Client: The target is ribosomal RNA large subunit methyltransferase H from an Acidobacteriota bacterium: MKLRVLWIAPKSRSKEPAYDALTREYASRISKYQSIEASDLHNESSLLKLLEQSAGRTKPLLVLLDNRGKDITSEQFADFIESQHSADVQQLIFAIGPADGFSDAARRAASRILSFGKMTLPHELARVVLLEQIYRAFTIIRKHPYHCGHSSISRGLISPK

The starting design is a 66-residue minibinder: SEYAELAMSLIRAYVEISDLIRMAEKNGKLKQLAEILKRIRALVAELIIETMEAYEEEIRNGGGSH

Predicted structure:
């Protein structure tokens, strides 16, 4: 399964180096579990074109992040990701819209519409928070100490050597 | 960078507080706690914003912090 994280950035700003650095760091951490790409798109039409180009075989599963979506916990999100892997989803796309949200056309094209609750952060941080949530989901699935705190101690005690 | 590590730790805390808010909101007896947690999360959000601004400046100045 390949992950894609896409955000709509109508304003072409190549100068967000700290946000880009955190985006790369979380993507690097996630890549140890799953192939991932993280990038911007100019508009919604580019997102819909990606879906059309892939529709010939196994359609990508599109998840929109939208405040009107189903509110989920970190554990529920981990279960969702794991079930897509078990369902042999070849491409899982997470998309973040502009500040104004997604159009009806994008919502109709989506397989799921999710929310991590009302966000009080600037929109530019939304992609970083999404990437942290994806990383956290893989730590839950794999029982890495990031989420559980004491799991690394238990693994060290269990590993005979 | 120390700013990157701090920002990531604050984002981790922001997400964990968000899960606590959900737990508190599901329990009708904890609605006041949920409102206090929202205030704490707003302060964490301000810390994230300030840390990201410092990180931006560090990178623009050539990233010379060791």
């Amino acid at each position: 399964m390949k992950l894609r994280v896409l955000w709509i950035a109508p304003k072409s700003r190549s100068k967000e180096p700290a946000y880009d650095a955190l985006t790369r760091e979380y993507a690097s951490r996630i890549s140890k579990y799953q192939s991932i790409e993280a990038s911007d798109l100019h508009n919604e039409s580019s997102l819909l074109k990606l879906l059309e180009q892939s529709a010939g075989r196994t359609k990508p599963l599109l998840v929109l992040l939208d405040n009107r979506g189903k509110d989920i916990t970190s554990e529920q999100f981990a279960d969702f990701i794991e079930s897509q892997h078990s369902a042999d989803v070849q491409q899982l796309i997470f998309a973040i819209g502009p500040a104004d949200g997604f159009s009806d056309a994008a919502r109709r094209a989506a397989s799921r519409i999710l929310s991590f609750g009302k966000m009080t952060l600037p929109h530019e941080l939304a992609r970083v928070v999404l990437l942290e949530q994806i990383y956290r989901a893989f730590t839950i699935i794999r029982k890495h100490p990031y989420h559980c705190g004491h799991s690394s101690i238990s693994r060290g005690l269990i590993s005979p050597k | 960078s120390e700013y990157a590590e701090l920002a990531m730790s604050l984002i981790r805390a922001y997400v964990e507080i968000s899960d606590l808010i959900r737990m508190a909101e599901k329990n009708g007896k904890l609605k006041q706690l949920a409102e206090i947690l929202k205030r704490i999360r707003a302060l964490v959000a301000e810390l994230i914003i300030e840390t990201m601004e410092a990180y931006e400046e560090e990178i623009r100045n050539g990233g010379g912090s060791h």

Where does it sit?

Consultant: Its first helix lies across target Leu22, Tyr26, Glu132, Gln133 and Arg136, reaching the loops around Asp71 and Phe116. Its second covers target Pro17 to Leu22 and touches Leu125. The structures, and the effect of each change, are computed rather than measured.

Client: Each trial faces the incumbent, the best design so far. What does binder Glu56 to Ser do?

Consultant: It is favored by the calculation and becomes the incumbent. This second-helix glutamate lies against target Glu16, Pro17 and Ala18. Serine keeps the Pro17 contact and a hydrogen bond to the Ala18 backbone, and plausibly relieves repulsion from Glu16.

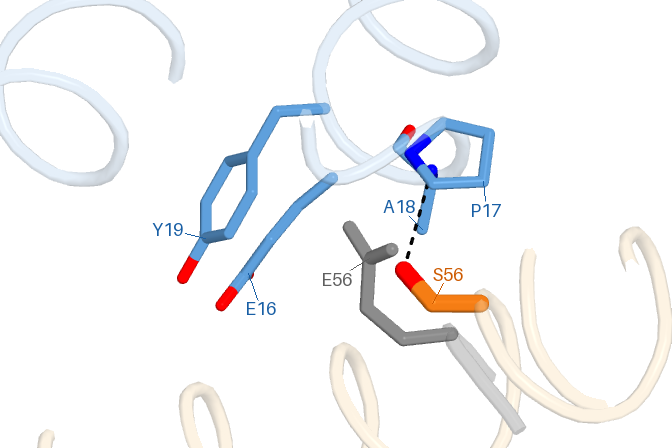
Glu56 to Ser near target Glu16, Pro17 and Ala18, with the old side chain gray, the new orange and target residues blue. Throughout, dashed lines are the polar contacts of just the one model drawn; the description keeps to bonds found in a majority of the models.

Client: And Tyr14 to Met, in the first helix?

Consultant: That is predicted to be tolerated, with no gain, so Tyr14 stays. The ring rests on target Met119, Leu121 and Val129, whereas methionine reaches only Met119. Full coverage of this nonpolar patch seems dispensable.

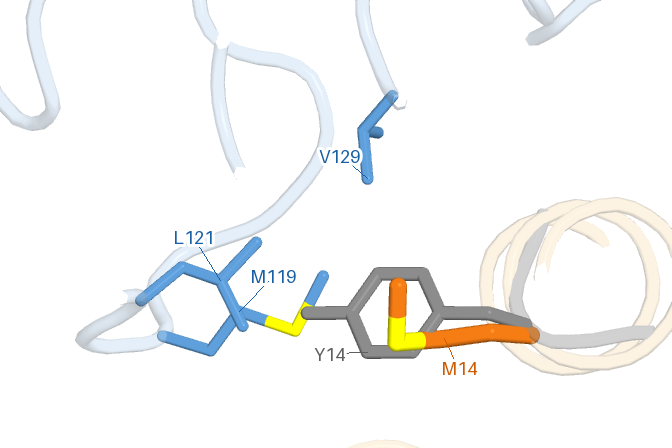
Tyr14 to Met beside target Met119, Leu121 and Val129.

Client: What about Glu5 to Tyr with Ile59 to Val?

Consultant: The calculation disfavors the pair. Position 5 loses its salt bridge to target Arg29, and the shorter valine keeps target Pro17 but loses Ala18. Binder Ser56 also lets go of both those residues. Either change could be responsible.

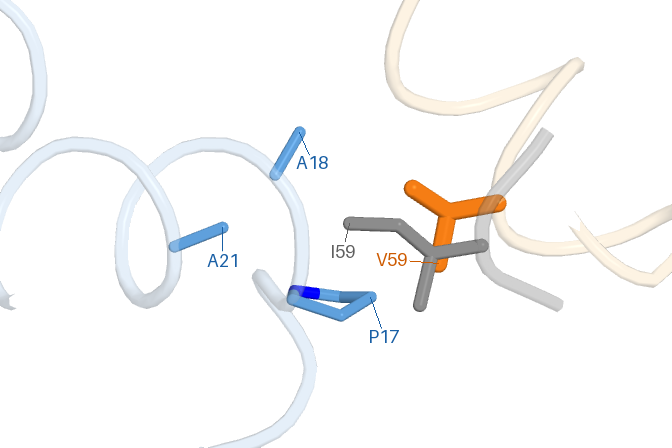
Ile59 to Val beside target Pro17, Ala18 and Ala21.

Client: Val15 to Asn with Ile49 to Gln?

Consultant: Together they are predicted to be advantageous, and both are carried forward. Valine merely leans on target Glu132 and Gln133, while asparagine hydrogen-bonds to both and to the Val129 backbone. Gln49 touches target Leu125, as isoleucine does. An amide suits the polar surroundings of position 15, but the credit cannot be divided.

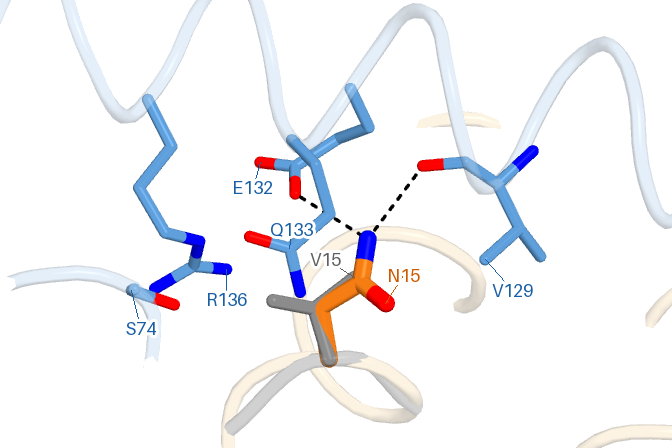
Val15 to Asn among target Val129, Glu132, Gln133 and Arg136.

Client: Then Asn15 to Leu with Ala42 to Ile?

Consultant: These are predicted to be severely damaging. Leucine meets the same three target residues without the hydrogen bonds, perhaps crowding polar groups with a larger, greasy side chain. Ala42 grazes target Met119, and isoleucine there finds no lasting partner.

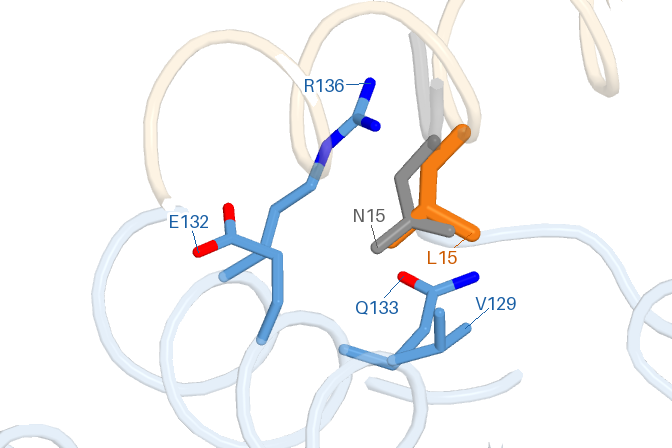
Asn15 to Leu among target Val129, Glu132, Gln133 and Arg136.

Client: How do Ala7 to Phe and Ile59 to Phe fare?

Consultant: They are disfavored by the calculation. Phe7 engages target Leu22 more fully than alanine, and Phe59 retains target Pro17 and Ala18. However, binder Met8 loses Leu22 and binder Tyr55 loses target Ala21, so the rings may be displacing their neighbors.

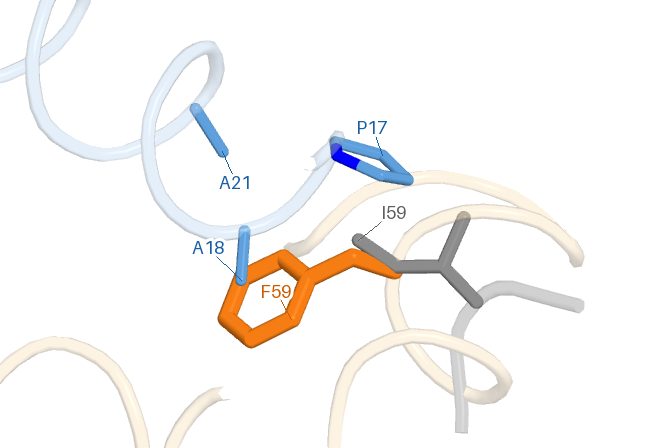
Ile59 to Phe beside target Pro17, Ala18 and Ala21.

Client: Take Ala7 to Met, Met8 to Leu, Glu16 to Arg and Ser56 to Asn.

Consultant: The set is predicted to be harmful. Met7 gains packing on target Leu22, but Leu8 falls short of target Arg29. Arg16 trades a salt bridge with target Arg136 for one with Glu132, leaving two positive charges close together. Asn56 bonds to the target's Ala18 backbone. No single cause stands out.

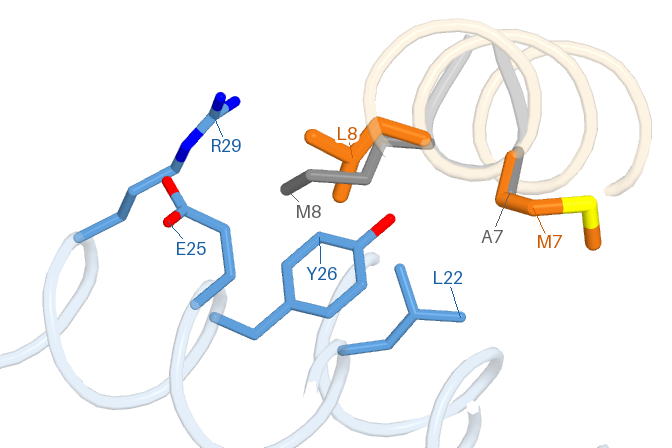
Met8 to Leu and Ala7 to Met near target Leu22, Glu25, Tyr26 and Arg29.

Client: Met52 to Trp on its own?

Consultant: The calculation disfavors it. Tryptophan keeps methionine's contacts with target Ala18, Tyr19 and Leu22, adding Val128 and a hydrogen bond to Tyr19. Yet binder Ile59 loses Ala18. The bulky ring may seat the second helix less well, despite touching more.

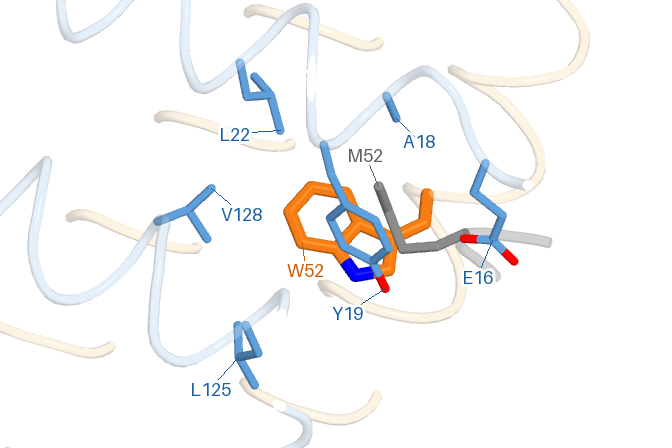
Met52 to Trp among target Ala18, Tyr19, Leu22 and Val128.

Client: What of Glu2 to Lys, Arg22 to Ile, Met52 to Ala and His66 to Asn?

Consultant: This combination is predicted to be helpful, and all four enter the incumbent. Ile22 gives up arginine's salt bridge to target Asp71 and its bonds to the loop backbones, but packs against Asp71, Ile72, Thr73, Phe116 and Gly117. Ala52 touches only target Tyr19. Positions 2 and 66 make no steady contact, so a closer fit at 22 or 52 is the likelier explanation.

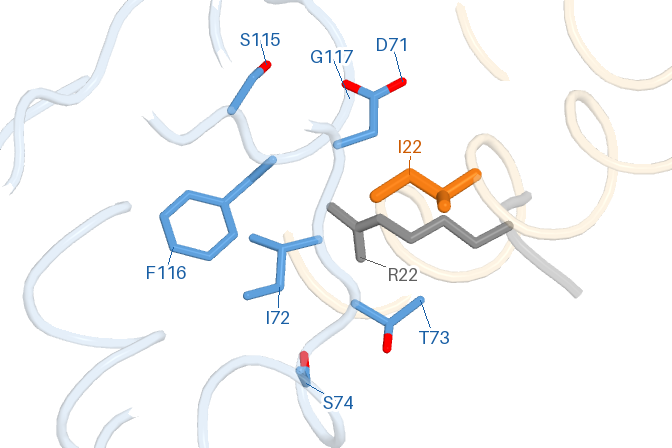
Arg22 to Ile near target Asp71, Ile72, Thr73, Phe116 and Gly117.

Client: Next, Met8 to Arg, Asn15 to Val, Ile21 to Met and Glu53 to Tyr.

Consultant: They are predicted to be harmless but no improvement, and none is kept. Arg8 retains only its packing on target Tyr26 and approaches the like-charged Arg29, while Val15 forfeits asparagine's hydrogen bonds. Met21 newly reaches target Gly117, and Tyr53 removes a negative charge near target Glu16. Gains and losses may cancel.

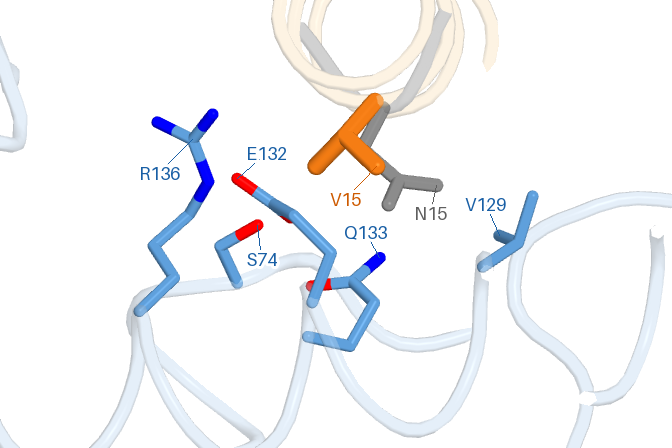
Asn15 to Val among target Val129, Glu132, Gln133 and Arg136.

Client: Ile11 to Val with Glu16 to Gln?

Consultant: The calculation is indifferent, so the incumbent stands. Valine keeps target Val128 and Glu132 and exchanges Tyr26 for Val129. Glutamine drops the salt bridge to target Arg136, which therefore looks optional.

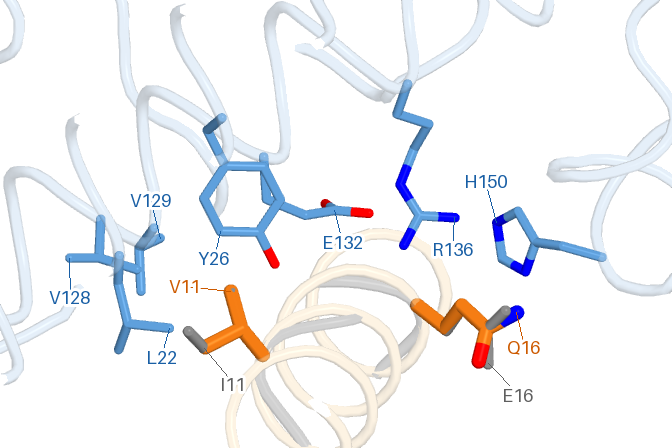
Ile11 to Val and Glu16 to Gln near target Tyr26, Val128, Val129, Glu132 and Arg136.

Client: Tyr3 to Asn with Asn15 to Ala?

Consultant: This pair is predicted to be tolerated, though not adopted. Position 3 has no steady target partner either way, and alanine only brushes target Glu132, Gln133 and their neighbors. As with valine, asparagine's hydrogen bonds appear expendable, which suggests that size matters more at 15.

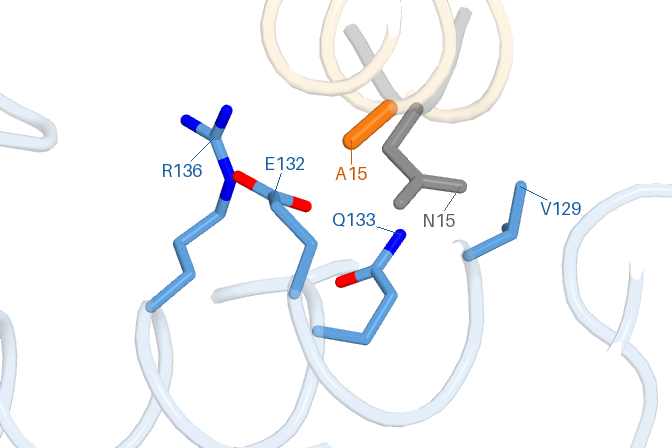
Asn15 to Ala among target Val129, Glu132, Gln133 and Arg136.

Client: What happens with Tyr55 to Trp?

Consultant: It is predicted to be harmless, without displacing the incumbent. Both rings cover target Ala18, Ala21 and Leu22, so this spot apparently has room for a larger aromatic.

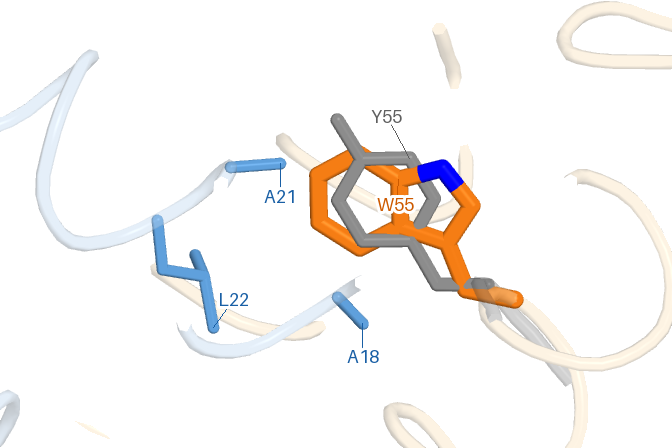
Tyr55 to Trp against target Ala18, Ala21 and Leu22.

Client: And Tyr55 to Phe?

Consultant: The calculation neither favors nor disfavors it, and tyrosine stays. Phenylalanine covers the same nonpolar residues, implying that the hydroxyl adds little.

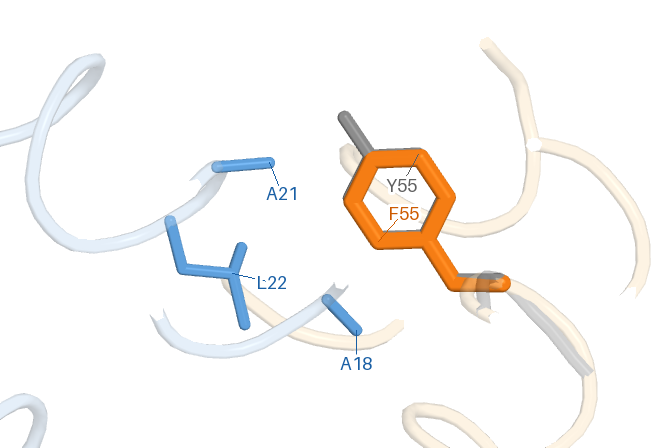
Tyr55 to Phe against target Ala18, Ala21 and Leu22.

Client: Consider Ile11 to Tyr, Arg12 to Tyr, Ala52 to Glu and Ile59 to Val.

Consultant: These are strongly disfavored by the calculation. The binder can no longer be placed reliably, so there are no new contacts to interpret. In the incumbent, Ile11 nestles against target Tyr26, Val128 and Glu132, Arg12 holds target Arg136 and Tyr146, and positions 52 and 59 meet target Tyr19 and Pro17. Crowding at 11 or charge at 52 could be to blame, but that is conjecture.

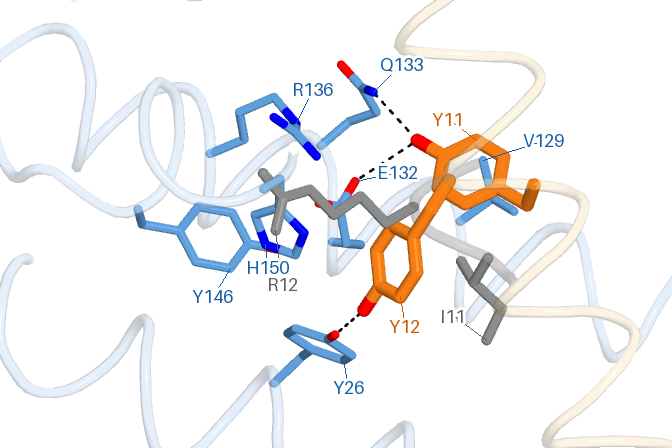
Arg12 to Tyr and Ile11 to Tyr near target Tyr26, Glu132, Arg136 and Tyr146.

Client: Asn15 to Met with Ala52 to Lys?

Consultant: The pair is predicted to be very harmful. Methionine replaces asparagine's hydrogen bonds with packing on target Phe116, Val129 and Gln133. Lys52 keeps target Tyr19 and forms a salt bridge to target Glu16, but binder Ile11 loses target Tyr26 and Val128. Either longer side chain might pry the interface apart.

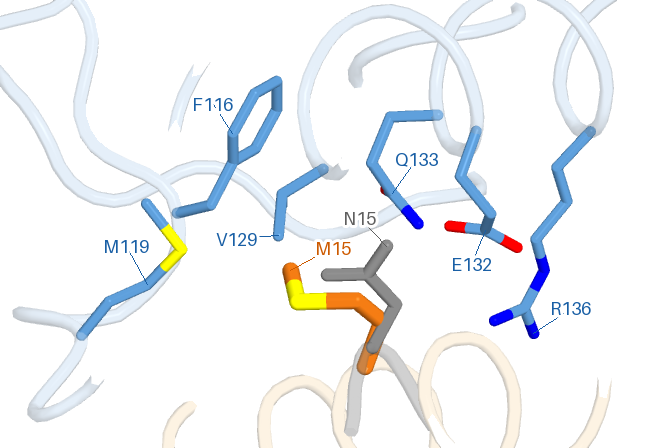
Asn15 to Met among target Phe116, Val129, Glu132 and Gln133.

Client: Glu5 to Gln with Arg12 to Lys?

Consultant: Both together are predicted to be tolerated, and the incumbent remains. Position 5 has no steady contact in either form. Lysine preserves arginine's packing and backbone bond with target Tyr146, and the binder's own backbone still bonds to target Arg136, so the guanidinium group seems unnecessary.

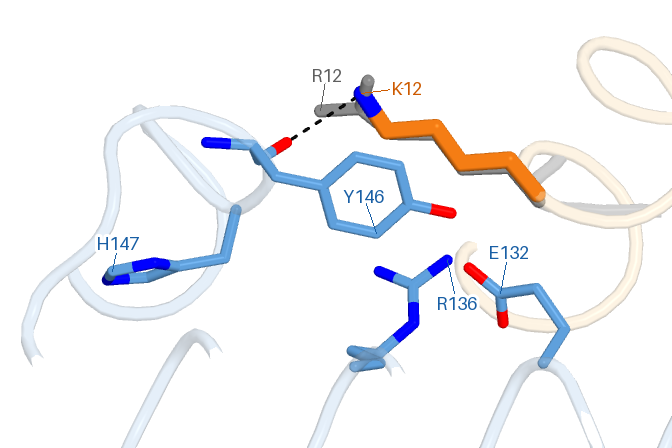
Arg12 to Lys near target Glu132, Arg136, Tyr146 and His147.

Client: And Glu5 to Lys?

Consultant: It is predicted to be harmless and is not retained. In this incumbent, Glu5 no longer pairs with target Arg29, and lysine finds no partner either, which may be why reversing the charge matters little.

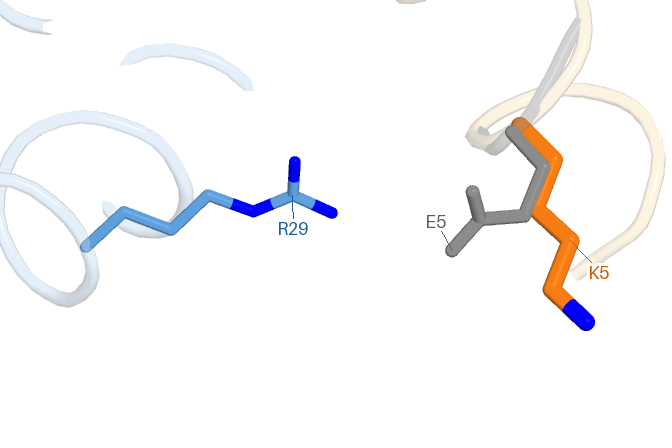
Glu5 to Lys near target Arg29.

Client: Which design comes out best overall?

Consultant: The one carrying Lys2, Asn15, Ile22, Gln49, Ala52, Ser56 and Asn66. The calculation strongly favors it over the start, and its interface is confidently predicted.

Its sequence is: SKYAELAMSLIRAYNEISDLIIMAEKNGKLKQLAEILKRIRALVAELIQETAEAYSEEIRNGGGSN

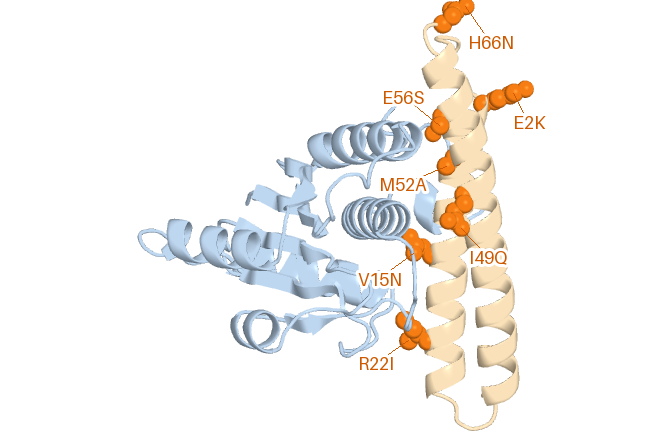
The final complex, with the target pale blue, the binder pale orange and side chains that differ from the start as orange spheres.

Client: So what does this target want from a binder?

Consultant: The predictions favor a first helix with Met8 against target Leu22 and Tyr26, a branched nonpolar residue at 11 against Val128, and arginine or lysine at 12 reaching Tyr146. Position 15, facing target Glu132 and Gln133, suits a compact residue: asparagine, valine or alanine. Isoleucine at 22 fits the target's Asp71 and Phe116 loops, where binder Ser18, Asp19 and Arg41 add backbone bonds.

On the second helix, they favor Ile48 and Gln49 against target Leu125, alanine at 52 by Tyr19, an aromatic at 55 over Ala18, Ala21 and Leu22, and Ser56 and Ile59 beside Pro17. Serine rather than glutamate at 56 is the only gain traced to a single change.

Avoid tryptophan at 52. Be wary also of charge at 52, leucine or methionine at 15, bulk at 7 or 11, and replacing Ile59, though these are disfavored only alongside other changes. Here the predictions seem to reward a close fit more than extra contacts or salt bridges.